Designing a nanobody against an ArnR1-like winged helix-turn-helix protein

The target is an ArnR1-like winged helix-turn-helix domain-containing protein from Parvarchaeum.

Target sequence, possibly a single domain of the protein: MGFADSKKSINKLFLRDKPFLLLRTINESTQPVYATLLSKKIDCSYAYIVKLIKIMNKMDLIDFEVRDRKKIINLTQKGKKIFKILYELEH

Starting nanobody, numbered sequentially rather than by an antibody scheme: QVQLQESGGGLVQAGGSLRLSCAASGSIDDNTIVGWYRQAPGKQREFVAISYAGLTAYAGSVKGRFTISRDNAKNTVYLQMNSLEPEDTAVYYCNVLKGSTDYWGQGTQVTVSA

The two are predicted to dock like this:
Amino acid sequence: MGFADSKKSINKLFLRDKPFLLLRTINESTQPVYATLLSKKIDCSYAYIVKLIKIMNKMDLIDFEVRDRKKIINLTQKGKKIFKILYELEH
Amino acid sequence: QVQLQESGGGLVQAGGSLRLSCAASGSIDDNTIVGWYRQAPGKQREFVAISYAGLTAYAGSVKGRFTISRDNAKNTVYLQMNSLEPEDTAVYYCNVLKGSTDYWGQGTQVTVSA
């Protein structure tokens, strides 16, 4: 998947609803978000969550904060704005 | 590093139109996220419109009445506001995300009278 065309990359990633739900879950959480939390809340495999996280990090939609040898997942400012666009276009 | 200057605000009667402009001191392109936000007296700053990579999105309260546009060659972002209502009265802020940094303008006052 190429990232030279940001519109194509965004469209391809968000063809399914689970990636959008992942962004929404991070955006709405009031507590630290770990990959295990996302797997449980979104009802999909841990392996799939890790794959989505890697893709979204490469696209600068999420970043990590390491605490106690665990990665906390946060939205970047770009991730927050992309989430807002997607939310308003779908709802 | 990027300075933003809004203009075009003012007093207008309900049903009227205004066009806001936001001049950026640095280059913007289609991969630059640009937007408009507003803050009414006693309220928190709220999202109005956003543009990224040919996509646009609007707050529900302004959808169909407001249009965001951009002229990358002039480093300028616009907000066309039609069918204005008193509830649109606010300070309007331009926003640009370049790299990982949000840049904000000083704001321009829009006042819509009945």

All structures and binding outcomes below are computed predictions, not measurements.

1. The first round tests I50S, which is predicted to help binding. In the binder's CDR2, I50 lies against target K81 and I85, whereas the smaller serine reaches only I85. Binder N31 loses its hydrogen bond to target S6, but I33 now meets target I82, L55 meets target L89, and K63 hydrogen-bonds to the target backbone at H91. Removing bulk may let the neighbouring side chains settle closer to the helix. The I50S variant becomes the parent sequence.

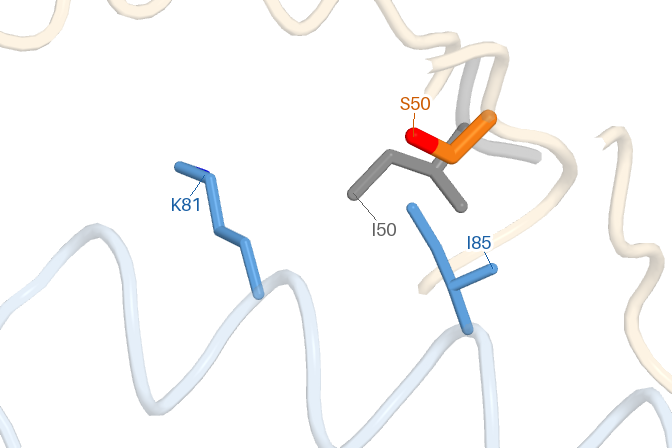
I50S beside target K81 and I85, with the old side chain in gray, the new one in orange and the target's residues in blue. Each close-up shows one of several predicted models, with close polar atoms joined by dashes; the description keeps to bonds found in a majority of the models.

2. Against the target, the A53T variant is predicted to perform on par with the parent sequence. Alanine and threonine both rest on target K7 from this CDR2 position, and neighbouring Y52 loses touch with target I10. The added hydroxyl and methyl groups find no new partner, so the site appears to accept them without reward. A53 stays.

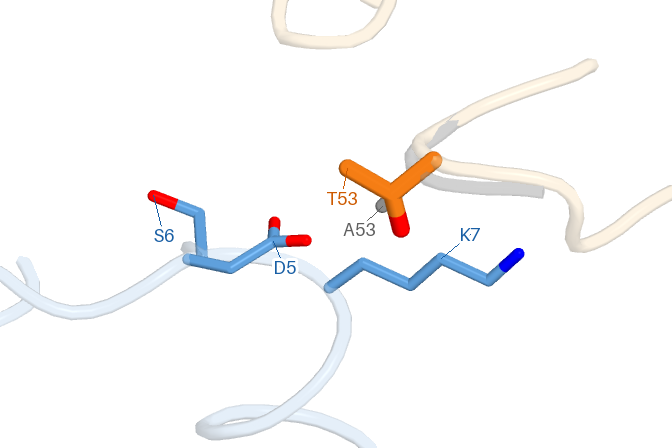
A53T with target D5, S6 and K7.

3. The binder is altered by L97F, and its predicted grip on the target loosens. The ring meets target Q77, K78 and K81, just as the CDR3 leucine does. Around it, binder Y37 and N95 lose their hydrogen bonds to K81 and I33 parts from target I82, although N31 regains its bond to target S6. A rigid ring may fit poorly among these long side chains and disturb the nearby packing. L97 is retained.

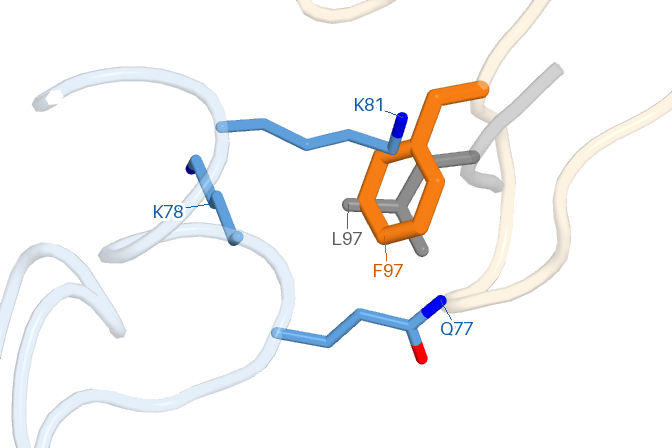
L97F with target Q77, K78 and K81.

4. Judged against the parent sequence, the G54E variant's predicted hold is neither firmer nor looser. The CDR2 glycine only grazes target K7, while glutamate lies along it and forms a salt bridge. Elsewhere, binder K63 loses its hydrogen bond to the backbone of target E88. Exposed charge pairs often yield little because water already solvates both partners well, which may be the case here. The edit is not kept.

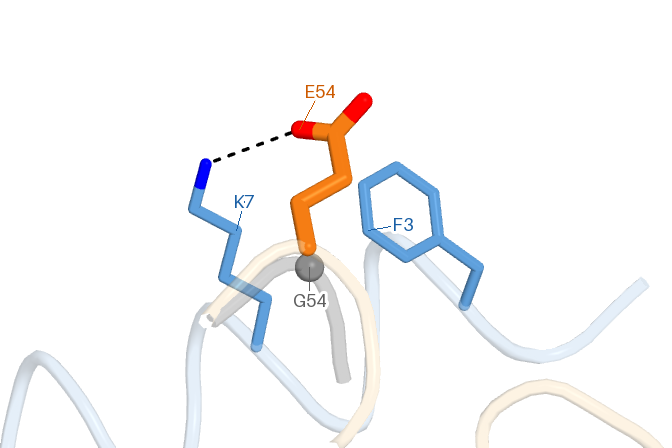
G54E with target F3 and K7.

5. For S100N, the prediction is no real difference. The CDR3 serine has no consistent contact with the target, and asparagine merely brushes target Q77 and K78. Exchanging small polar residues at the rim probably buries too little surface to matter. The parent sequence is unchanged.

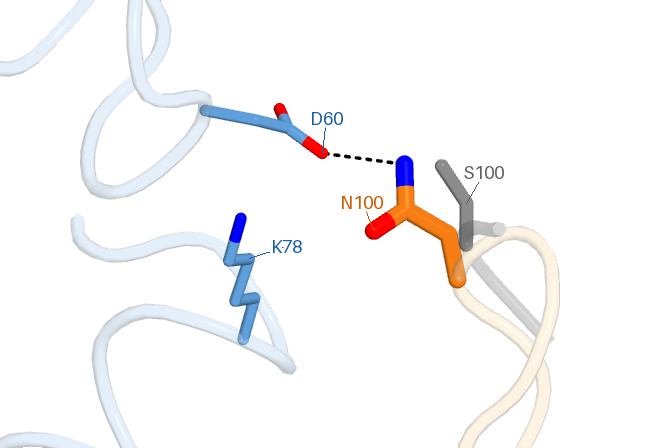
S100N with target D60 and K78.

6. The next round evaluates L55K, which is predicted to hurt binding severely. The CDR2 leucine sits against target I85 and L89, and with lysine the complex can no longer be modelled reliably. A likely reason is that these hydrocarbon side chains offer nothing to compensate a charged amine for leaving water. L55 stays.

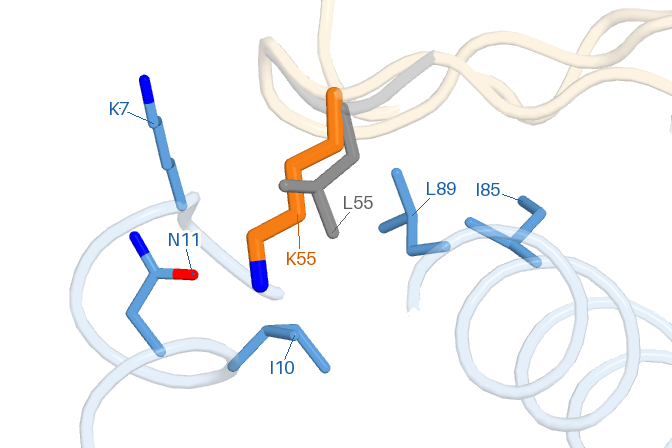
L55K, laid onto the earlier design's pose, with target K7, I10, N11, I85 and L89.

7. The S50D variant is expected to perform far worse than the parent sequence. Serine at this CDR2 position touches target I85, while the aspartate variant has no dependable binding arrangement. Although target K81 is nearby, a carboxylate beside isoleucine is probably too costly to bury. A small neutral residue seems to suit the space, and S50 is retained.

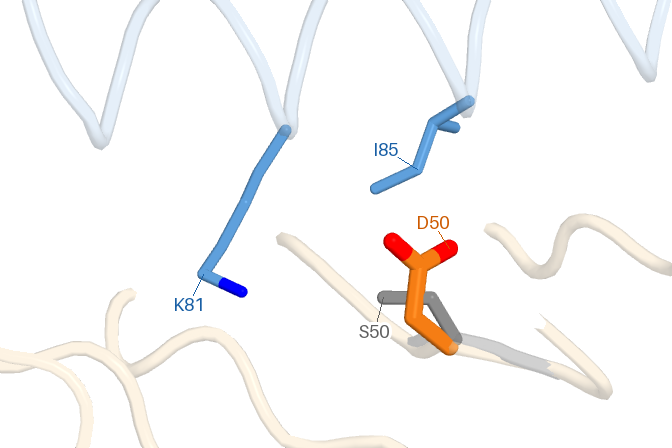
S50D, laid onto the earlier design's pose, with target K81 and I85.

8. The edit I33L greatly loosens the binder's predicted grip. In CDR1, I33 nestles against target K78, K81 and I82, but the leucine variant cannot be placed on the target with confidence. The residues are isomers with similar hydrophobicity, so shape is the likely cause: leucine branches one carbon farther from the backbone, where there may be little room. The edit is discarded.

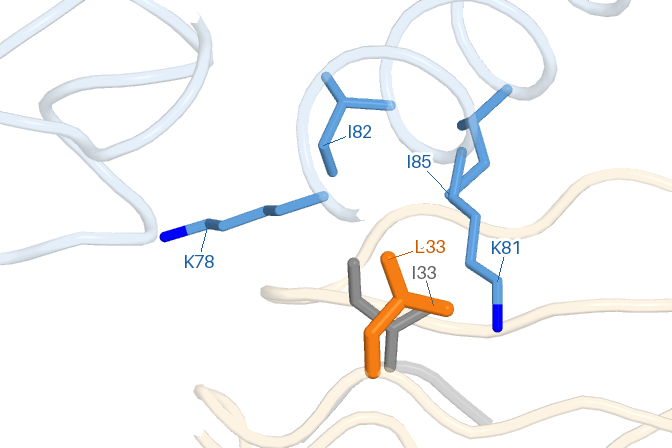
I33L with target K78, K81, I82 and I85.

9. Compared with the parent sequence, the Y52H variant has a much looser predicted hold. The CDR2 tyrosine spans target I10 and I82, and histidine leaves the binder's position uncertain. Its smaller, more polar ring may be unable to cover the same hydrophobic surface. Y52 remains.

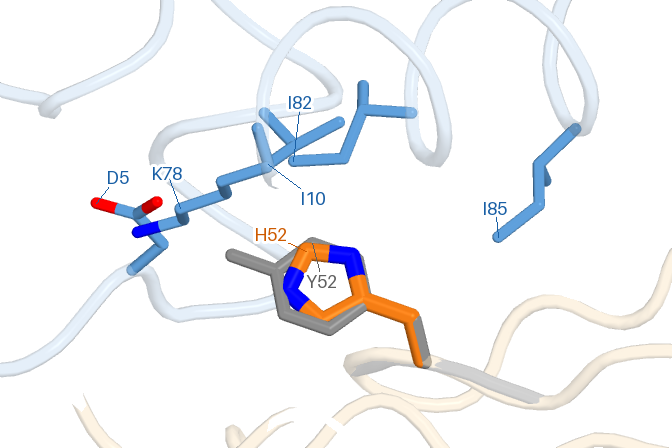
Y52H, laid onto the earlier design's pose, with target D5, I10, K78, I82 and I85.

10. For N95T, the computed verdict is little or no change. Asparagine in CDR3 hydrogen-bonds to target K81, whereas threonine hardly reaches it, and the bond from binder Y37 to the same lysine also disappears. These hydrogen bonds therefore seem dispensable, perhaps because water can replace them. With nothing gained, the parent sequence keeps N95.

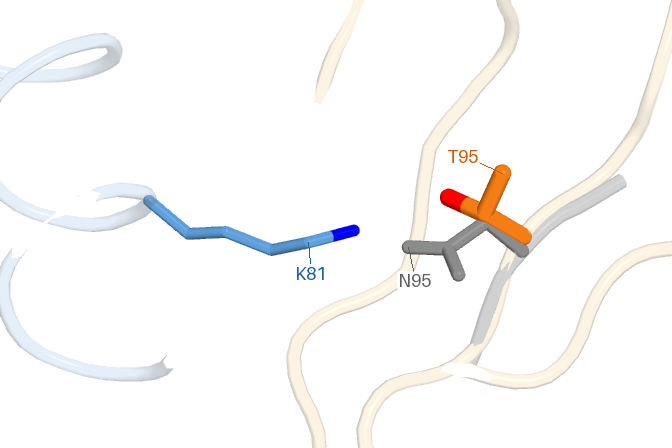
N95T with target K81.

11. Binding is evaluated for Y58W, which is predicted to weaken it sharply. The CDR2 tyrosine makes only glancing contact with target E88, yet the tryptophan variant yields no trustworthy model of the complex. So slight a contact does not explain so large a loss. Y58 is retained.

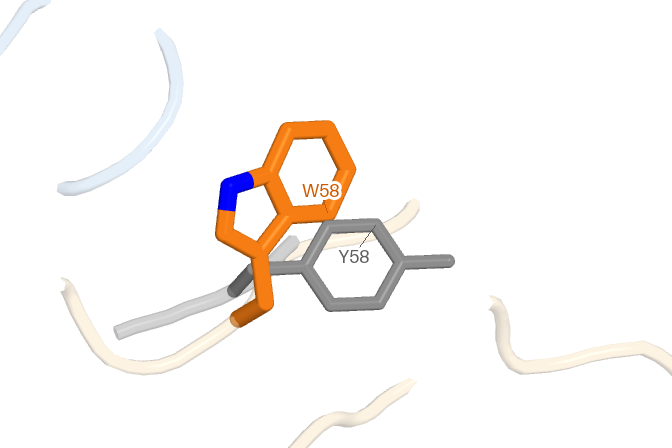
Y58W, with no target residue close enough to be drawn.

12. Against the target, the I33F variant is predicted to fare far worse than the parent sequence. Isoleucine's fit against target K78, K81 and I82 gives way to a complex with no well-defined arrangement. Like leucine, phenylalanine branches at its gamma carbon, and its broad ring may be hard to accommodate at this CDR1 site. The edit is dropped.

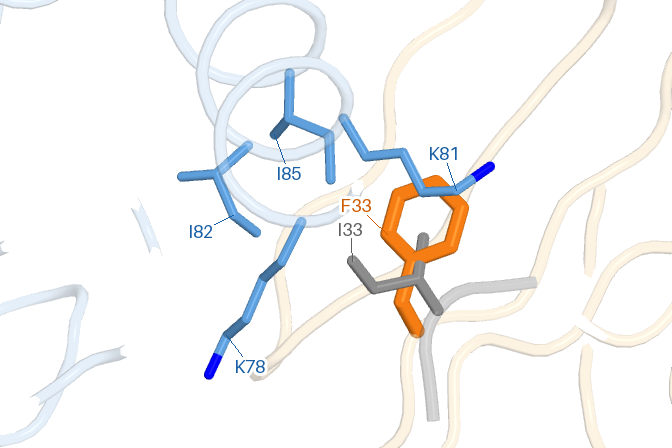
I33F with target K78, K81, I82 and I85.

13. The binder is next altered by I33Y, and its predicted grip is greatly weakened. Again, no reliable model emerges to replace isoleucine's contacts with target K78, K81 and I82. Tyrosine's hydroxyl could in principle bond to a lysine, but it presumably cannot make up for the ring's awkward shape. The parent sequence stands.

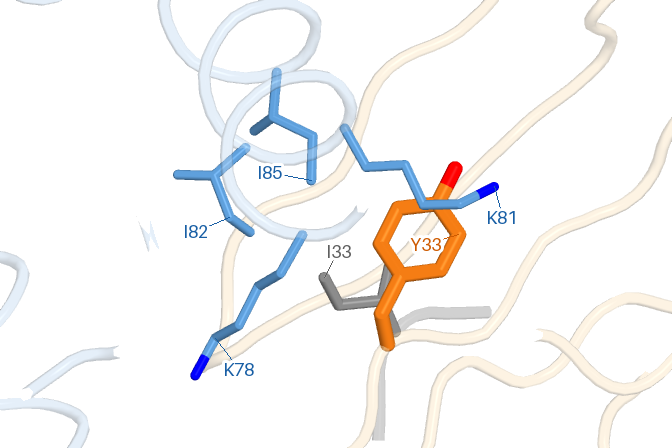
I33Y with target K78, K81, I82 and I85.

14. Judged against the parent sequence, the A57I variant's predicted hold is firmer. The CDR2 alanine touches target I85, while isoleucine reaches L86 as well, and the binder shifts on the target. Framework residue F47 moves from target K84 to I85 and L89, and the backbone of binder N31 gains a hydrogen bond to target K78. Binder S50 leaves I85, and Y52 leaves target I10. Fuller coverage of the helix's hydrophobic face plausibly drives the gain. The parent sequence is now I50S+A57I.

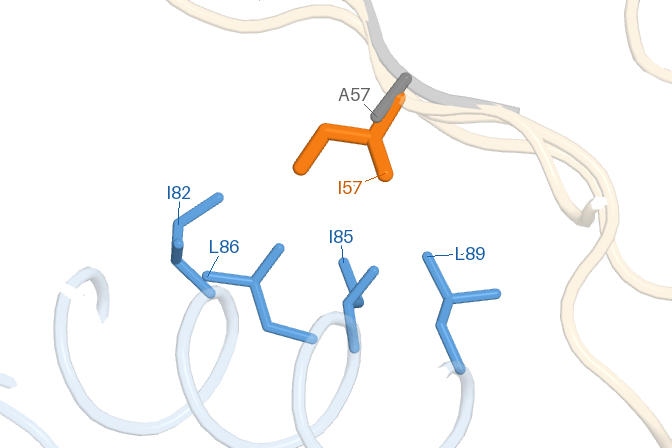
A57I, with the old binder laid onto the new pose, beside target I82, I85, L86 and L89.

15. L55K is tested on the new parent sequence, and the prediction is much weaker binding. In the shifted arrangement, the CDR2 leucine lies against target I10 and F14. Lysine makes no lasting contact, and the backbone of neighbouring T56 loses its hydrogen bond to target N11. Position 55 has faced nonpolar residues in both arrangements, which probably explains why a charge is disfavoured in each. L55 stays.

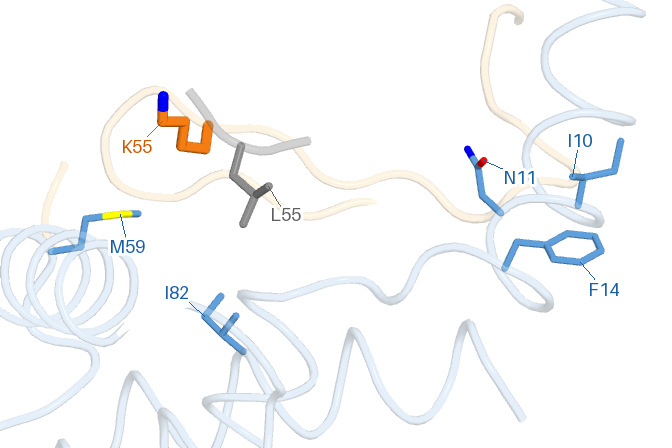
L55K with target I10, N11, F14, M59 and I82.

16. This round evaluates I33M, which is predicted to help binding. Methionine keeps the CDR1 contacts with target K78, K81 and I82, while binder Y52 trades I82 for target M59. Binder Y37 loses its hydrogen bond to K81, and S100 draws away from target Q77. An unbranched, flexible chain may thread between the lysines where leucine and the rings could not, although those were tested before the binder shifted. The parent sequence becomes I33M+I50S+A57I.

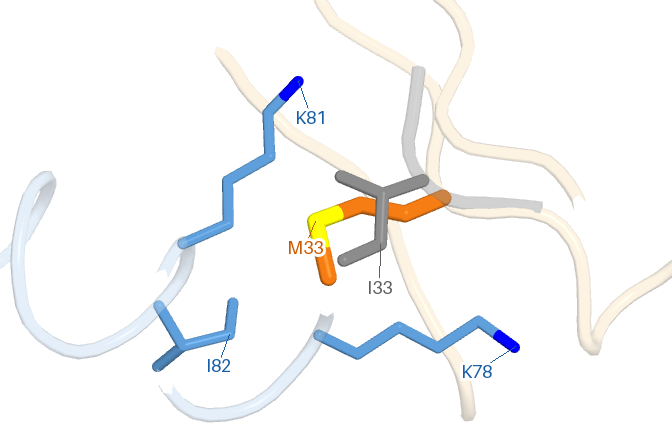
I33M with target K78, K81 and I82.

17. The A53R variant is expected to perform about as well as the parent sequence. The CDR2 alanine now touches target F3 and M59. Arginine keeps M59, gives up F3 and hydrogen-bonds to the backbone of target K58. The gain and loss may cancel, and the tolerance of both threonine and arginine suggests a position with room to spare. A53 is kept.

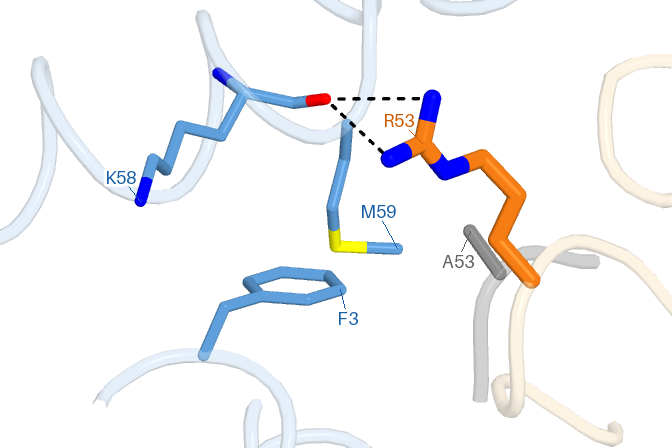
A53R with target F3, K58 and M59.

18. With L97N, the binder's predicted grip loosens greatly. The CDR3 leucine lies against target K78 and K81. Asparagine still touches K81 but exchanges the packing on K78 for a hydrogen bond. Binder I57 picks up target I82, while Y52 loses target M59. A lysine has a long hydrocarbon stem beneath its charge, and covering that stem appears to matter more here than bonding to its tip. Given the phenylalanine result too, the site seems to prefer a medium-sized aliphatic residue. L97 is retained.

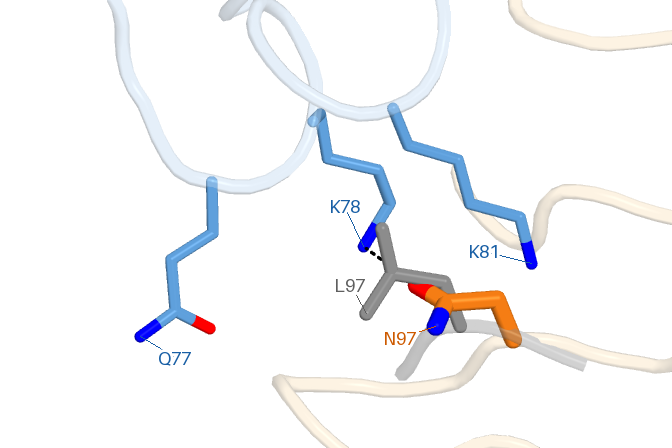
L97N with target Q77, K78 and K81.

The best design overall is I33M+I50S+A57I. It is predicted to bind far better than the starting nanobody, although confidence in its modelled interface is only moderate.

Final sequence: QVQLQESGGGLVQAGGSLRLSCAASGSIDDNTMVGWYRQAPGKQREFVASSYAGLTIYAGSVKGRFTISRDNAKNTVYLQMNSLEPEDTAVYYCNVLKGSTDYWGQGTQVTVSA

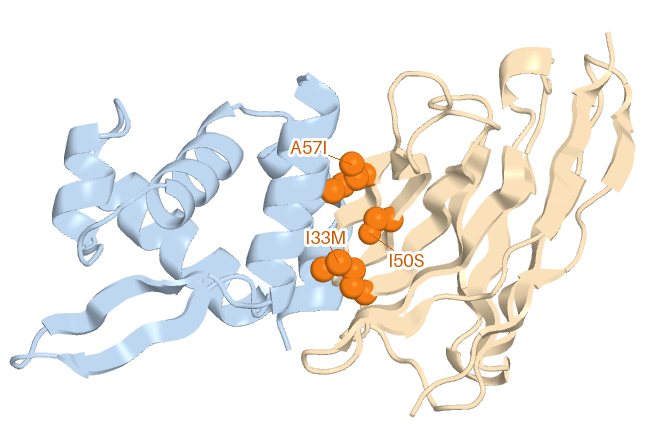
The whole final complex, with the target in pale blue, the binder in pale orange and the side chains that differ from the start as orange spheres.

The predictions favour a binder that covers this target's largely helical hydrophobic patch with well-fitted nonpolar side chains. CDR2 supplies much of that cover: leucine at 55 against target I10, F14, M59 and I82, isoleucine at 57 against target I85 and L86, and tyrosine at 52 against target M59, L61 and K78. Framework F47 extends it over target I85 and L89. Position 50 does best with a small neutral residue, and the backbone of binder G54 and T56 hydrogen-bonds to target N11.

At target K78 and K81, the predictions favour aliphatic side chains along the lysine stems, with methionine at binder position 33 and leucine at 97. Polar contacts accompany this packing, from the binder's N31 backbone to K78 and from N95 and D102 to K81, though the N95 bond appears optional. The edits tried at binder positions 53, 54 and 100 make little predicted difference, even when they add a salt bridge or hydrogen bond.

The changes to avoid, according to these models, are a charge facing the hydrophobic patch (aspartate at 50 or lysine at 55), leucine or an aromatic ring at 33, histidine at 52, phenylalanine or asparagine at 97, and tryptophan at 58.